A lone aspartate stood out among the basic, polar and aliphatic residues of a largely helical site on the bacterial small ribosomal subunit protein bS20, the target of this antibody Fv. All structures and binding outcomes described here came from computation, and none was measured.

Target sequence: MANIKSSKKRALLAEQRNIVNSQMRSAMRNQVKKCNTAIAASDENKETILNKTISVIDKMAQKGIIHTKTAGRKISRLQKKFNV

Starting Fv: VH: DVQLQESGPSLVKPSQTLSLTCSVTGDSDSDYIWSWIRKFPGNRLEYMGFVNPDGNPNYNPSLKSRISITRDTSKNQYYLDLNSVTTEDTATYYCANYSPDYWGQGTLVTVSA VL: DIVLTQSPATLSVTPGNSVSLSCRASQSIGSNLHWYQQKSHESPRLLIKYAYNSVSGIPSRFSGSGSGTDFTLSINSVETEDFGMYFCQQSFSDNYTFGGGTKLEIK

Predicted complex (target, then binder):
Amino acid sequence: MANIKSSKKRALLAEQRNIVNSQMRSAMRNQVKKCNTAIAASDENKETILNKTISVIDKMAQKGIIHTKTAGRKISRLQKKFNV
Amino acid sequence: DVQLQESGPSLVKPSQTLSLTCSVTGDSDSDYIWSWIRKFPGNRLEYMGFVNPDGNPNYNPSLKSRISITRDTSKNQYYLDLNSVTTEDTATYYCANYSPDYWGQGTLVTVSA
Amino acid sequence: DIVLTQSPATLSVTPGNSVSLSCRASQSIGSNLHWYQQKSHESPRLLIKYAYNSVSGIPSRFSGSGSGTDFTLSINSVETEDFGMYFCQQSFSDNYTFGGGTKLEIK
Repeated sequence: MANIKSSKKRALLAEQRNIVNSQMRSAMRNQVKKCNTAIAASDENKETILNKTISVIDKMAQKGIIHTKTAGRKISRLQKKFNV
Repeated sequence: DVQLQESGPSLVKPSQTLSLTCSVTGDSDSDYIWSWIRKFPGNRLEYMGFVNPDGNPNYNPSLKSRISITRDTSKNQYYLDLNSVTTEDTATYYCANYSPDYWGQGTLVTVSA
Repeated sequence: DIVLTQSPATLSVTPGNSVSLSCRASQSIGSNLHWYQQKSHESPRLLIKYAYNSVSGIPSRFSGSGSGTDFTLSINSVETEDFGMYFCQQSFSDNYTFGGGTKLEIK
């Protein structure tokens, strides 16, 4: 009885974490798209948008949702585009 | 705001295990990667390793045979164990997030006979 | 390990003047280079992320530049509170490393 309840509770908590992580990944993808669009259009706010985008990507790495190497590569590519 | 506090002994004898605790408080997301960093006399900083939210660690290769970093998520505590210490392990030990941009105040640990 | 070499080891400056601190990586690390300040009896403070990304609450006189292997921290019009140690740190690999530091002191 206790093992069944504990197992069900752990499964529900794992599903909640998966939902949150998926939402964070989706939010990151949207922010990266916004950043790429702002750079391509030479938006007057592109530097502010870049800084926010870097912070979002960095937070994903800090939470282990994406690997540090992946975060660094994404950020470097955005910065390279920004400086062209 | 996130606050980090290191705790543990300030004096450890050679060949013993150095054991430190990092207590995390404040209004924050609970599932961060947490790390340990030390500063030697002479201002040299060394990144020691980290523990993922799932409990899997990653260690500095130079310490890999002696180090253990673990977590107790229910207590918001993270632990460093460094085995077989020598006087060369005398340093100020910091816990921090992964990046790191949140640092504890640091605790000086002296390894002396 | 990725070695970060900071130069000079010590930099003496009169307040009001500008300085540049160098960090060189032993291999290309893209922009995965971060700068910290540490004053006596304090924990390190993050100044610059990802080579040149500004950090909230850091005075605008601090700026960063570089990519690949050569990085620079610039301090325009040094103030008395800026004296202390400066470290670079790379996040290109999971085994983060720090440079040896540059001590900024009053001339």

Binder residues are marked HC (heavy chain) or LC (light chain) and numbered sequentially along each chain; unmarked residues belong to the target. The aspartate, D58, initially met LC K49, LC Y50 and HC S99. Each round modified the incumbent, the best design so far.

## Round 1

HC I33->P + HC Y98->E + LC D94->E altered, respectively, a backbone partner of Q62, a ring against Q62 and T68, and a hydrogen-bond partner of H67. Predicted affinity fell sharply relative to the incumbent. No reliable pose emerged, although proline, lacking an amide hydrogen, may have disturbed the backbone pairing.

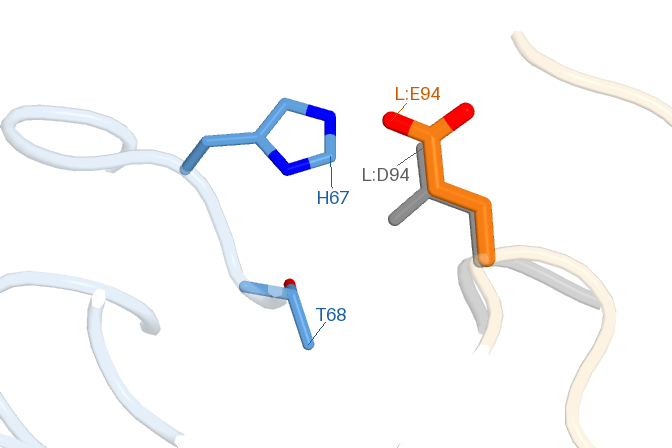
LC D94->E is overlaid on the earlier pose, with the old side chain gray, the new one orange, and target H67 and T68 blue. The close-ups each come from a single predicted structure, whose polar contacts are dashed; some don't hold up in repeat predictions, and the text doesn't count them.

## Round 2

Before HC D29->E + HC N97->Y + LC S31->D, the aspartate paired with K63, the asparagine grazed Q62, and the serine hydrogen-bonded to S76 and Q79. Modelled binding strength shrank. The salt bridge and hydrogen bonds to both partners survived, while HC Y97 found no stable contact, so its bulk was possibly unhelpful.

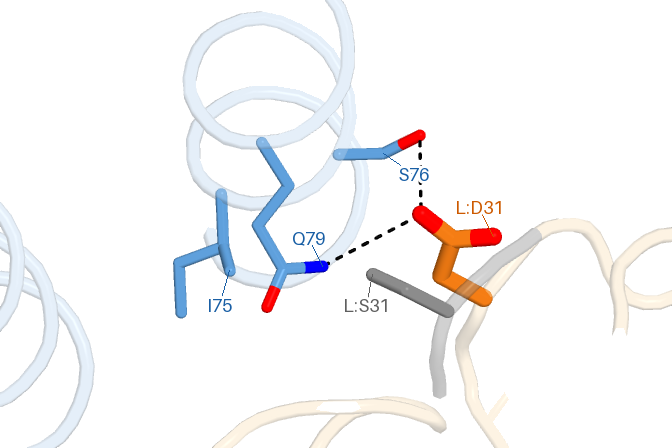
LC S31->D is shown with I75, S76 and Q79.

## Round 3

HC Y32->E + HC I33->F + LC Y50->H changed two HC residues spanning K59 and Q62 to G64, plus an LC tyrosine that lay against I54 and I75 and hydrogen-bonded to D58. The variant was predicted to be a far weaker binder than the incumbent. It could not be placed confidently; losing both tyrosines plausibly removed important packing.

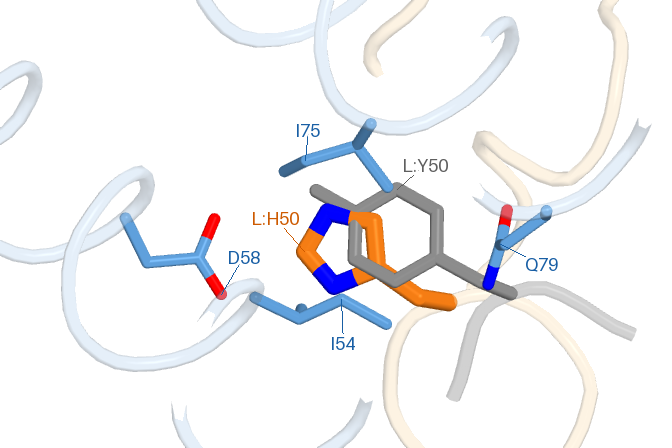
LC Y50->H is shown among I54, D58, I75 and Q79.

## Round 4

LC K49->W + LC Y50->A replaced the lysine salt-bridged to D58 and the tyrosine hydrogen-bonded to it. Computed affinity decreased greatly. The pose was uncertain, but neither replacement could offer D58 a positive charge or a hydroxyl, a likely cost.

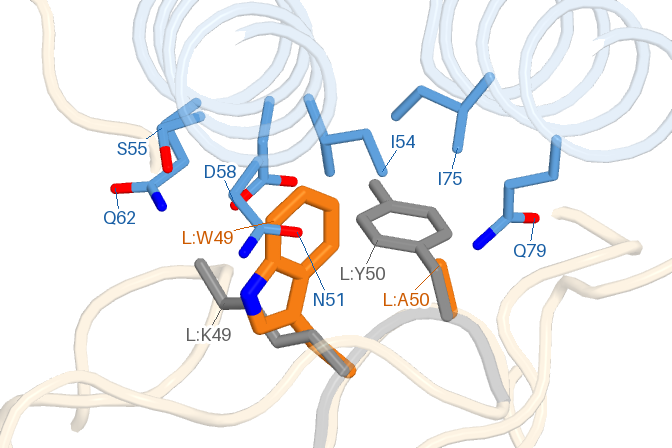
LC K49->W + LC Y50->A is overlaid on the earlier pose near I54, D58, I75 and Q79.

## Round 5

HC S99->K + LC Y50->N + LC N53->D exchanged two hydrogen-bond partners of D58 and an asparagine touching N51 and I54. Predicted binding strength declined. HC K99 paired with D58 while LC K49 lost its bridge; LC N50 retained I75 and Q79, and LC D53 bonded to Q79. Trading salt bridges apparently did not compensate for lost packing against I54.

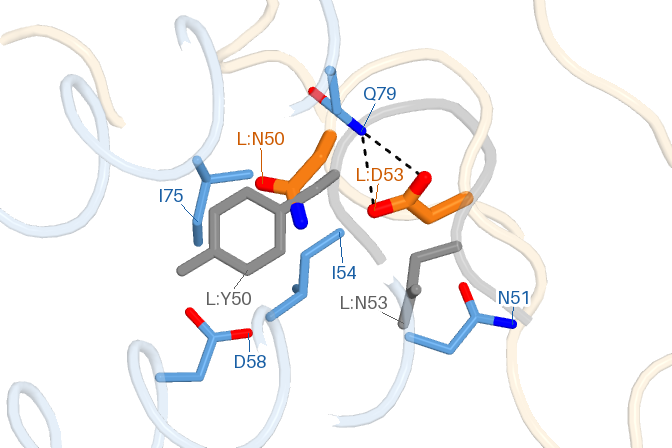
LC Y50->N + LC N53->D is shown with N51, I54, D58, I75 and Q79.

## Round 6

HC P53->T + HC N97->V + LC N53->T altered marginal contacts with K63 and Q62, and the asparagine bonded to N51. The model made this a weaker binder than the incumbent. HC V97 met Q62 as HC Y98 left it, and LC T53 kept only I54. The missing hydrogen bond and the approach of HC D101 to the like-charged D58 may both have contributed.

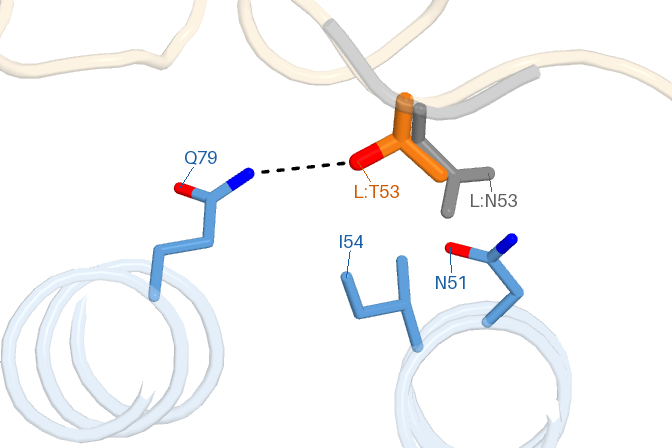
LC N53->T is shown beside N51, I54 and Q79.

## Round 7

LC N32->R + LC N53->M replaced one asparagine resting against G72 and another touching N51 and I54. Expected affinity dropped steeply. Without a dependable pose the cause remained unclear, though arginine might have been repelled by K69 and R73.

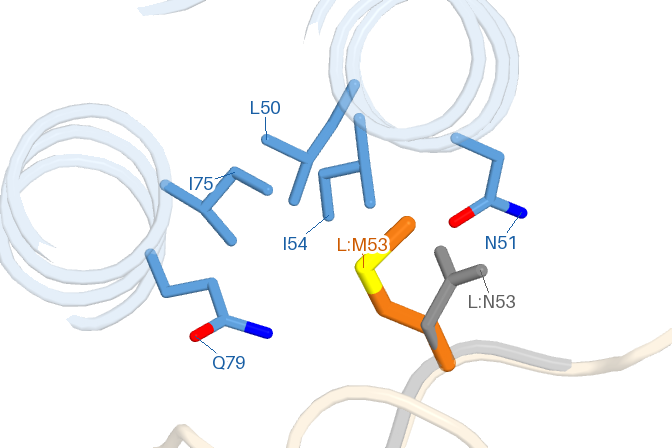
LC N53->M is overlaid on the earlier pose near N51, I54 and Q79.

## Round 8

HC Y98->T + LC Y50->I substituted the tyrosine on Q62 and T68 and the one on I54, D58 and I75. Computed binding strength shrank severely. No trustworthy pose resulted; short, branched side chains presumably could not cover the same surfaces.

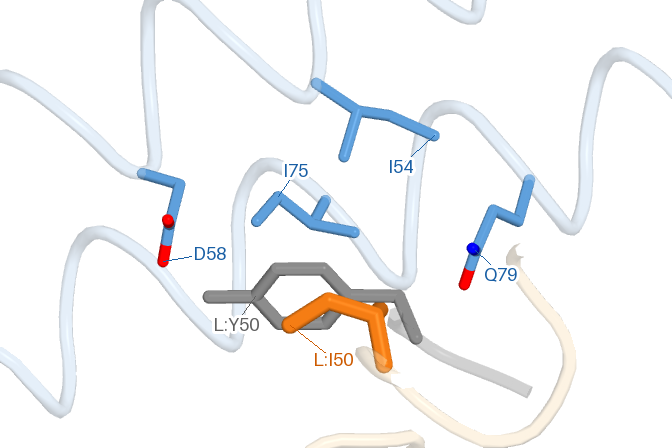
LC Y50->I is shown with I54, D58, I75 and Q79.

## Round 9

HC Y98->L + LC Y50->V changed the same tyrosines, centred on Q62 and D58. This variant was a weaker predicted binder than the incumbent. In a shifted pose, HC L98 retained Q62 and T68, but LC V50 reached only G72 and I75. D58 lost a hydrogen bond and gained HC D101 as a neighbour, probably an unfavorable exchange.

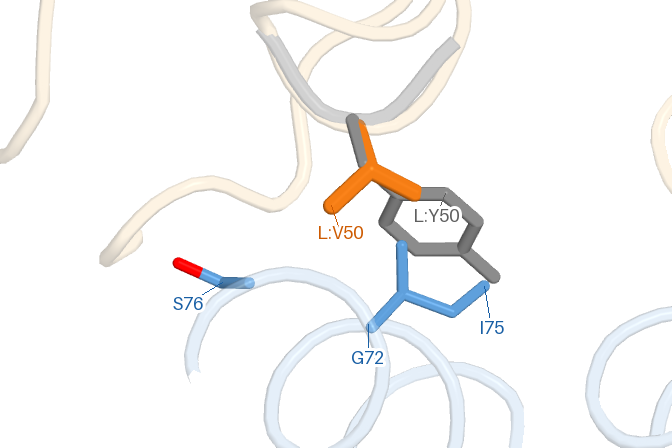
LC Y50->V is shown near G72, I75 and S76, with the old binder overlaid on the new pose.

## Round 10

HC P53->I + LC N32->F replaced a proline grazing K63 and the asparagine against G72. Modelled affinity decreased. HC I53 settled against K63 and LC F32 remained on G72, with further contacts gained elsewhere, so the contacts did not explain the decline.

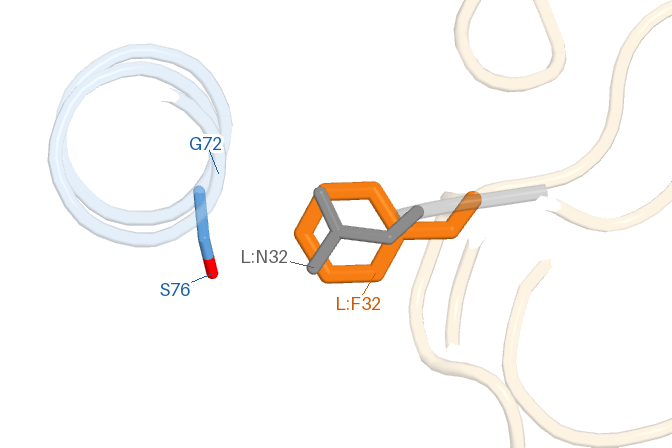
LC N32->F is shown with G72 and S76.

## Round 11

HC D29->W + HC D31->S exchanged the aspartate paired with K63 and another at the fringe of R17 and K63. Predicted binding strength diminished. HC W29 made no lasting contact and HC S31 only slight ones, suggesting that negative charge suited this basic patch.

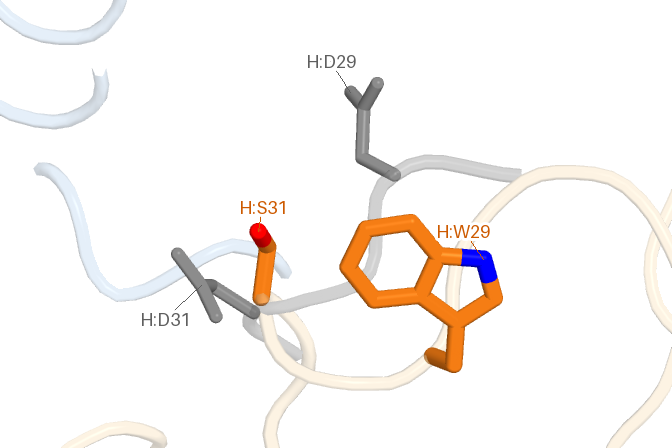
HC D29->W + HC D31->S is shown with the old binder overlaid on the new pose and no target residue near enough to draw.

## Round 12

LC F92->W + LC Y96->F altered rings that only brushed K69 and T68, respectively. The variant was predicted to be a stronger binder than the incumbent, and both substitutions were carried forward. Each new ring lay against its neighbour, and LC N32 bonded to the T68 backbone. A broader indole and a less polar phenyl ring probably fitted the carbon portions of lysine and threonine better, although their contributions were not separated.

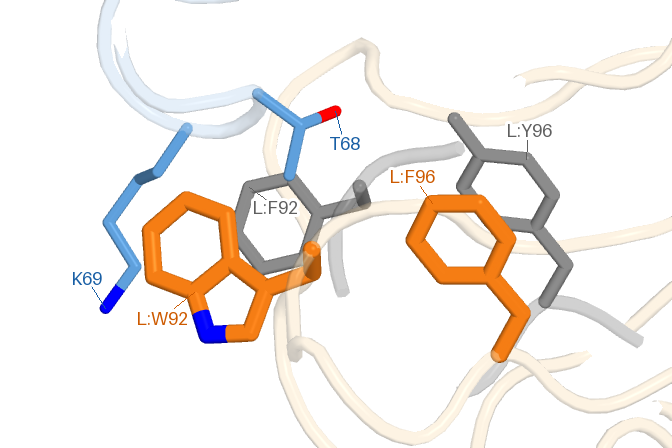
LC F92->W + LC Y96->F is shown with T68 and K69.

## Round 13

HC Y32->E + LC K49->Y replaced a ring now against Q62 and K63 and the lysine paired with D58. Computed affinity fell far below that of the new incumbent. No convincing pose was found; lost aromatic packing, lost charge pairing or both could have been responsible.

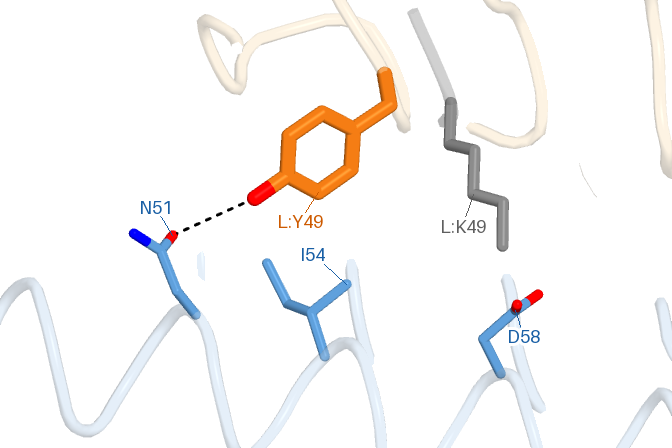
LC K49->Y is shown beside N51, I54 and D58.

## Round 14

HC I33->R + LC N53->L changed residues lying along Q62 to G64 and against I54, respectively. Modelled binding strength persisted at about the same level, and the incumbent stayed. HC R33 kept the Q62 backbone pairing and bonded to the A61 backbone, while LC L53 touched N51 and I54. Hydrogen bonds lost elsewhere may have offset the gains.

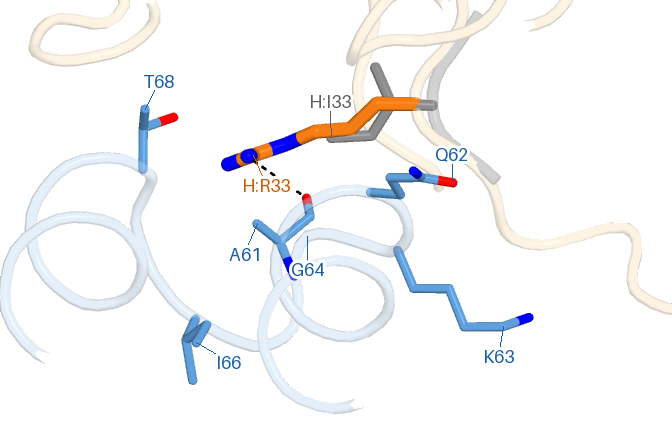
HC I33->R is shown with A61, Q62, K63 and G64.

## Round 15

Before HC Y32->P + LC N32->H + LC Y52->F, the first residue met Q62 and K63, the second the T68 backbone, and the third Q79. The variant was a much weaker binder in the prediction. The pose moved, with LC H32 against G72 and LC F52 against L50 and F82 of the target. HC P32 scarcely reached the surface and HC I33 lost its packing, suggesting that proline distorted the loop.

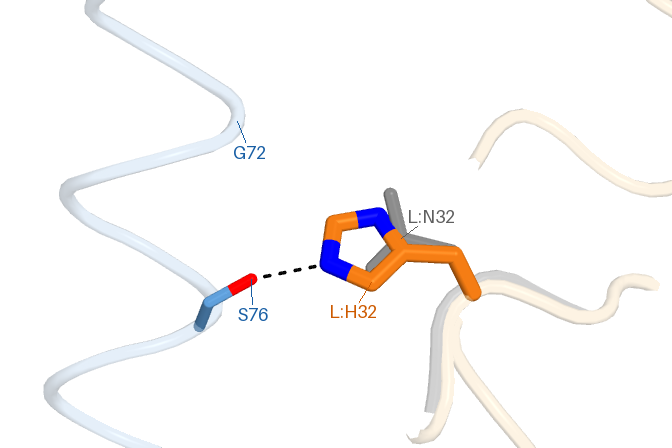
LC N32->H is shown near G72 and S76, with the old binder overlaid on the new pose.

## Round 16

HC I33->R + LC G30->E + LC N32->S changed the isoleucine along Q62 to G64, a glycine without stable contacts, and the asparagine bonded to T68. Predicted affinity increased, and all three substitutions entered the incumbent. HC R33 again reached the A61 backbone, LC E30 hydrogen-bonded to S76, and LC S32 only skimmed G72. Since the arginine had accompanied no gain in round 14, the LC substitutions plausibly mattered, but none was isolated.

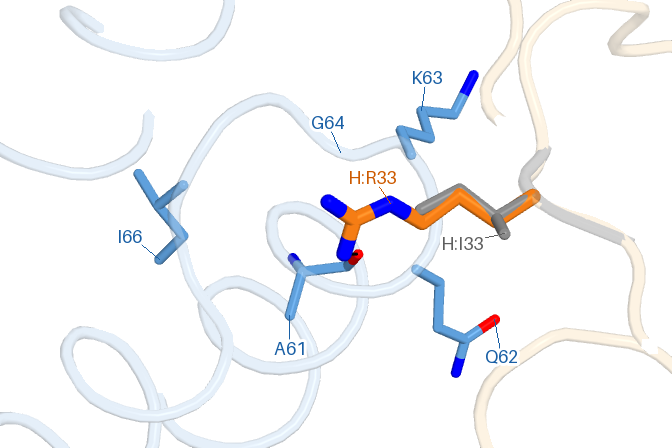
HC I33->R is shown beside A61, Q62, G64 and I66.

## Round 17

HC Y98->N + LC Y52->S + LC N53->F replaced a ring on A61 and Q62, another touching Q79 and N83, and an asparagine contacting N51, I54 and Q79. Computed binding strength held roughly steady, and the incumbent was retained. HC N98 had no persistent contact, but LC S52 bonded to Q79 and LC F53 covered N51 and I54, perhaps in compensation.

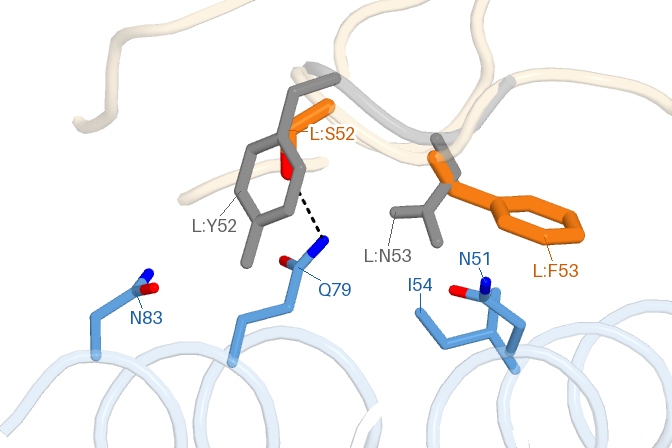
LC Y52->S + LC N53->F is shown with N51, I54, Q79 and N83.

## The resulting design

The best design came from round 16 and was predicted to bind far better than the starting Fv. It carried HC I33->R + LC G30->E + LC N32->S + LC F92->W + LC Y96->F.

Final Fv: VH: DVQLQESGPSLVKPSQTLSLTCSVTGDSDSDYRWSWIRKFPGNRLEYMGFVNPDGNPNYNPSLKSRISITRDTSKNQYYLDLNSVTTEDTATYYCANYSPDYWGQGTLVTVSA VL: DIVLTQSPATLSVTPGNSVSLSCRASQSIESSLHWYQQKSHESPRLLIKYAYNSVSGIPSRFSGSGSGTDFTLSINSVETEDFGMYFCQQSWSDNFTFGGGTKLEIK

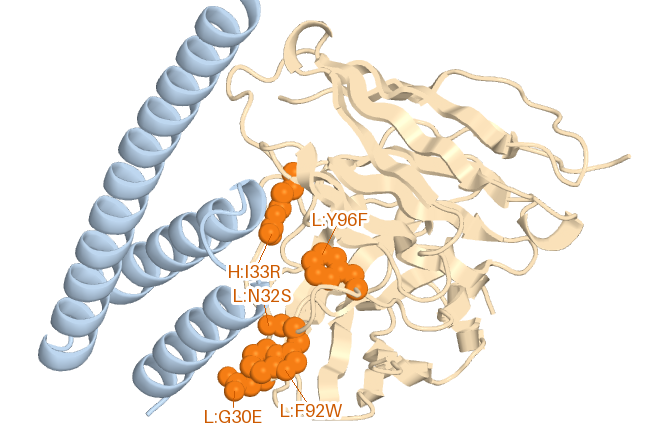
The final complex is shown with the target pale blue, the binder pale orange, and side chains differing from the start as orange spheres.

Because substitutions always came in groups, preferences at single positions remained inferences. The predictions favored a core in which LC K49 supplied a positive charge to D58, while LC Y50 supplied a hydroxyl to it and a ring to I54 and I75. Around A61 to G64, they favored acidic HC D29, aromatic HC Y32, and hydrogen bonds from HC R33 and the small HC S99. Elsewhere they favored aromatic LC W92 and LC F96 against K69 and T68, and polar LC E30 at S76 together with a small LC S32 near G72.

HC Y98, LC Y52 and LC N53 tolerated one joint replacement. In contrast, every variant that replaced LC K49, LC Y50, HC D29 or HC Y32 fared worse. The predictions also argued against proline at HC 32 or 33, bulky residues at LC 32, and acidic side chains brought close to D58.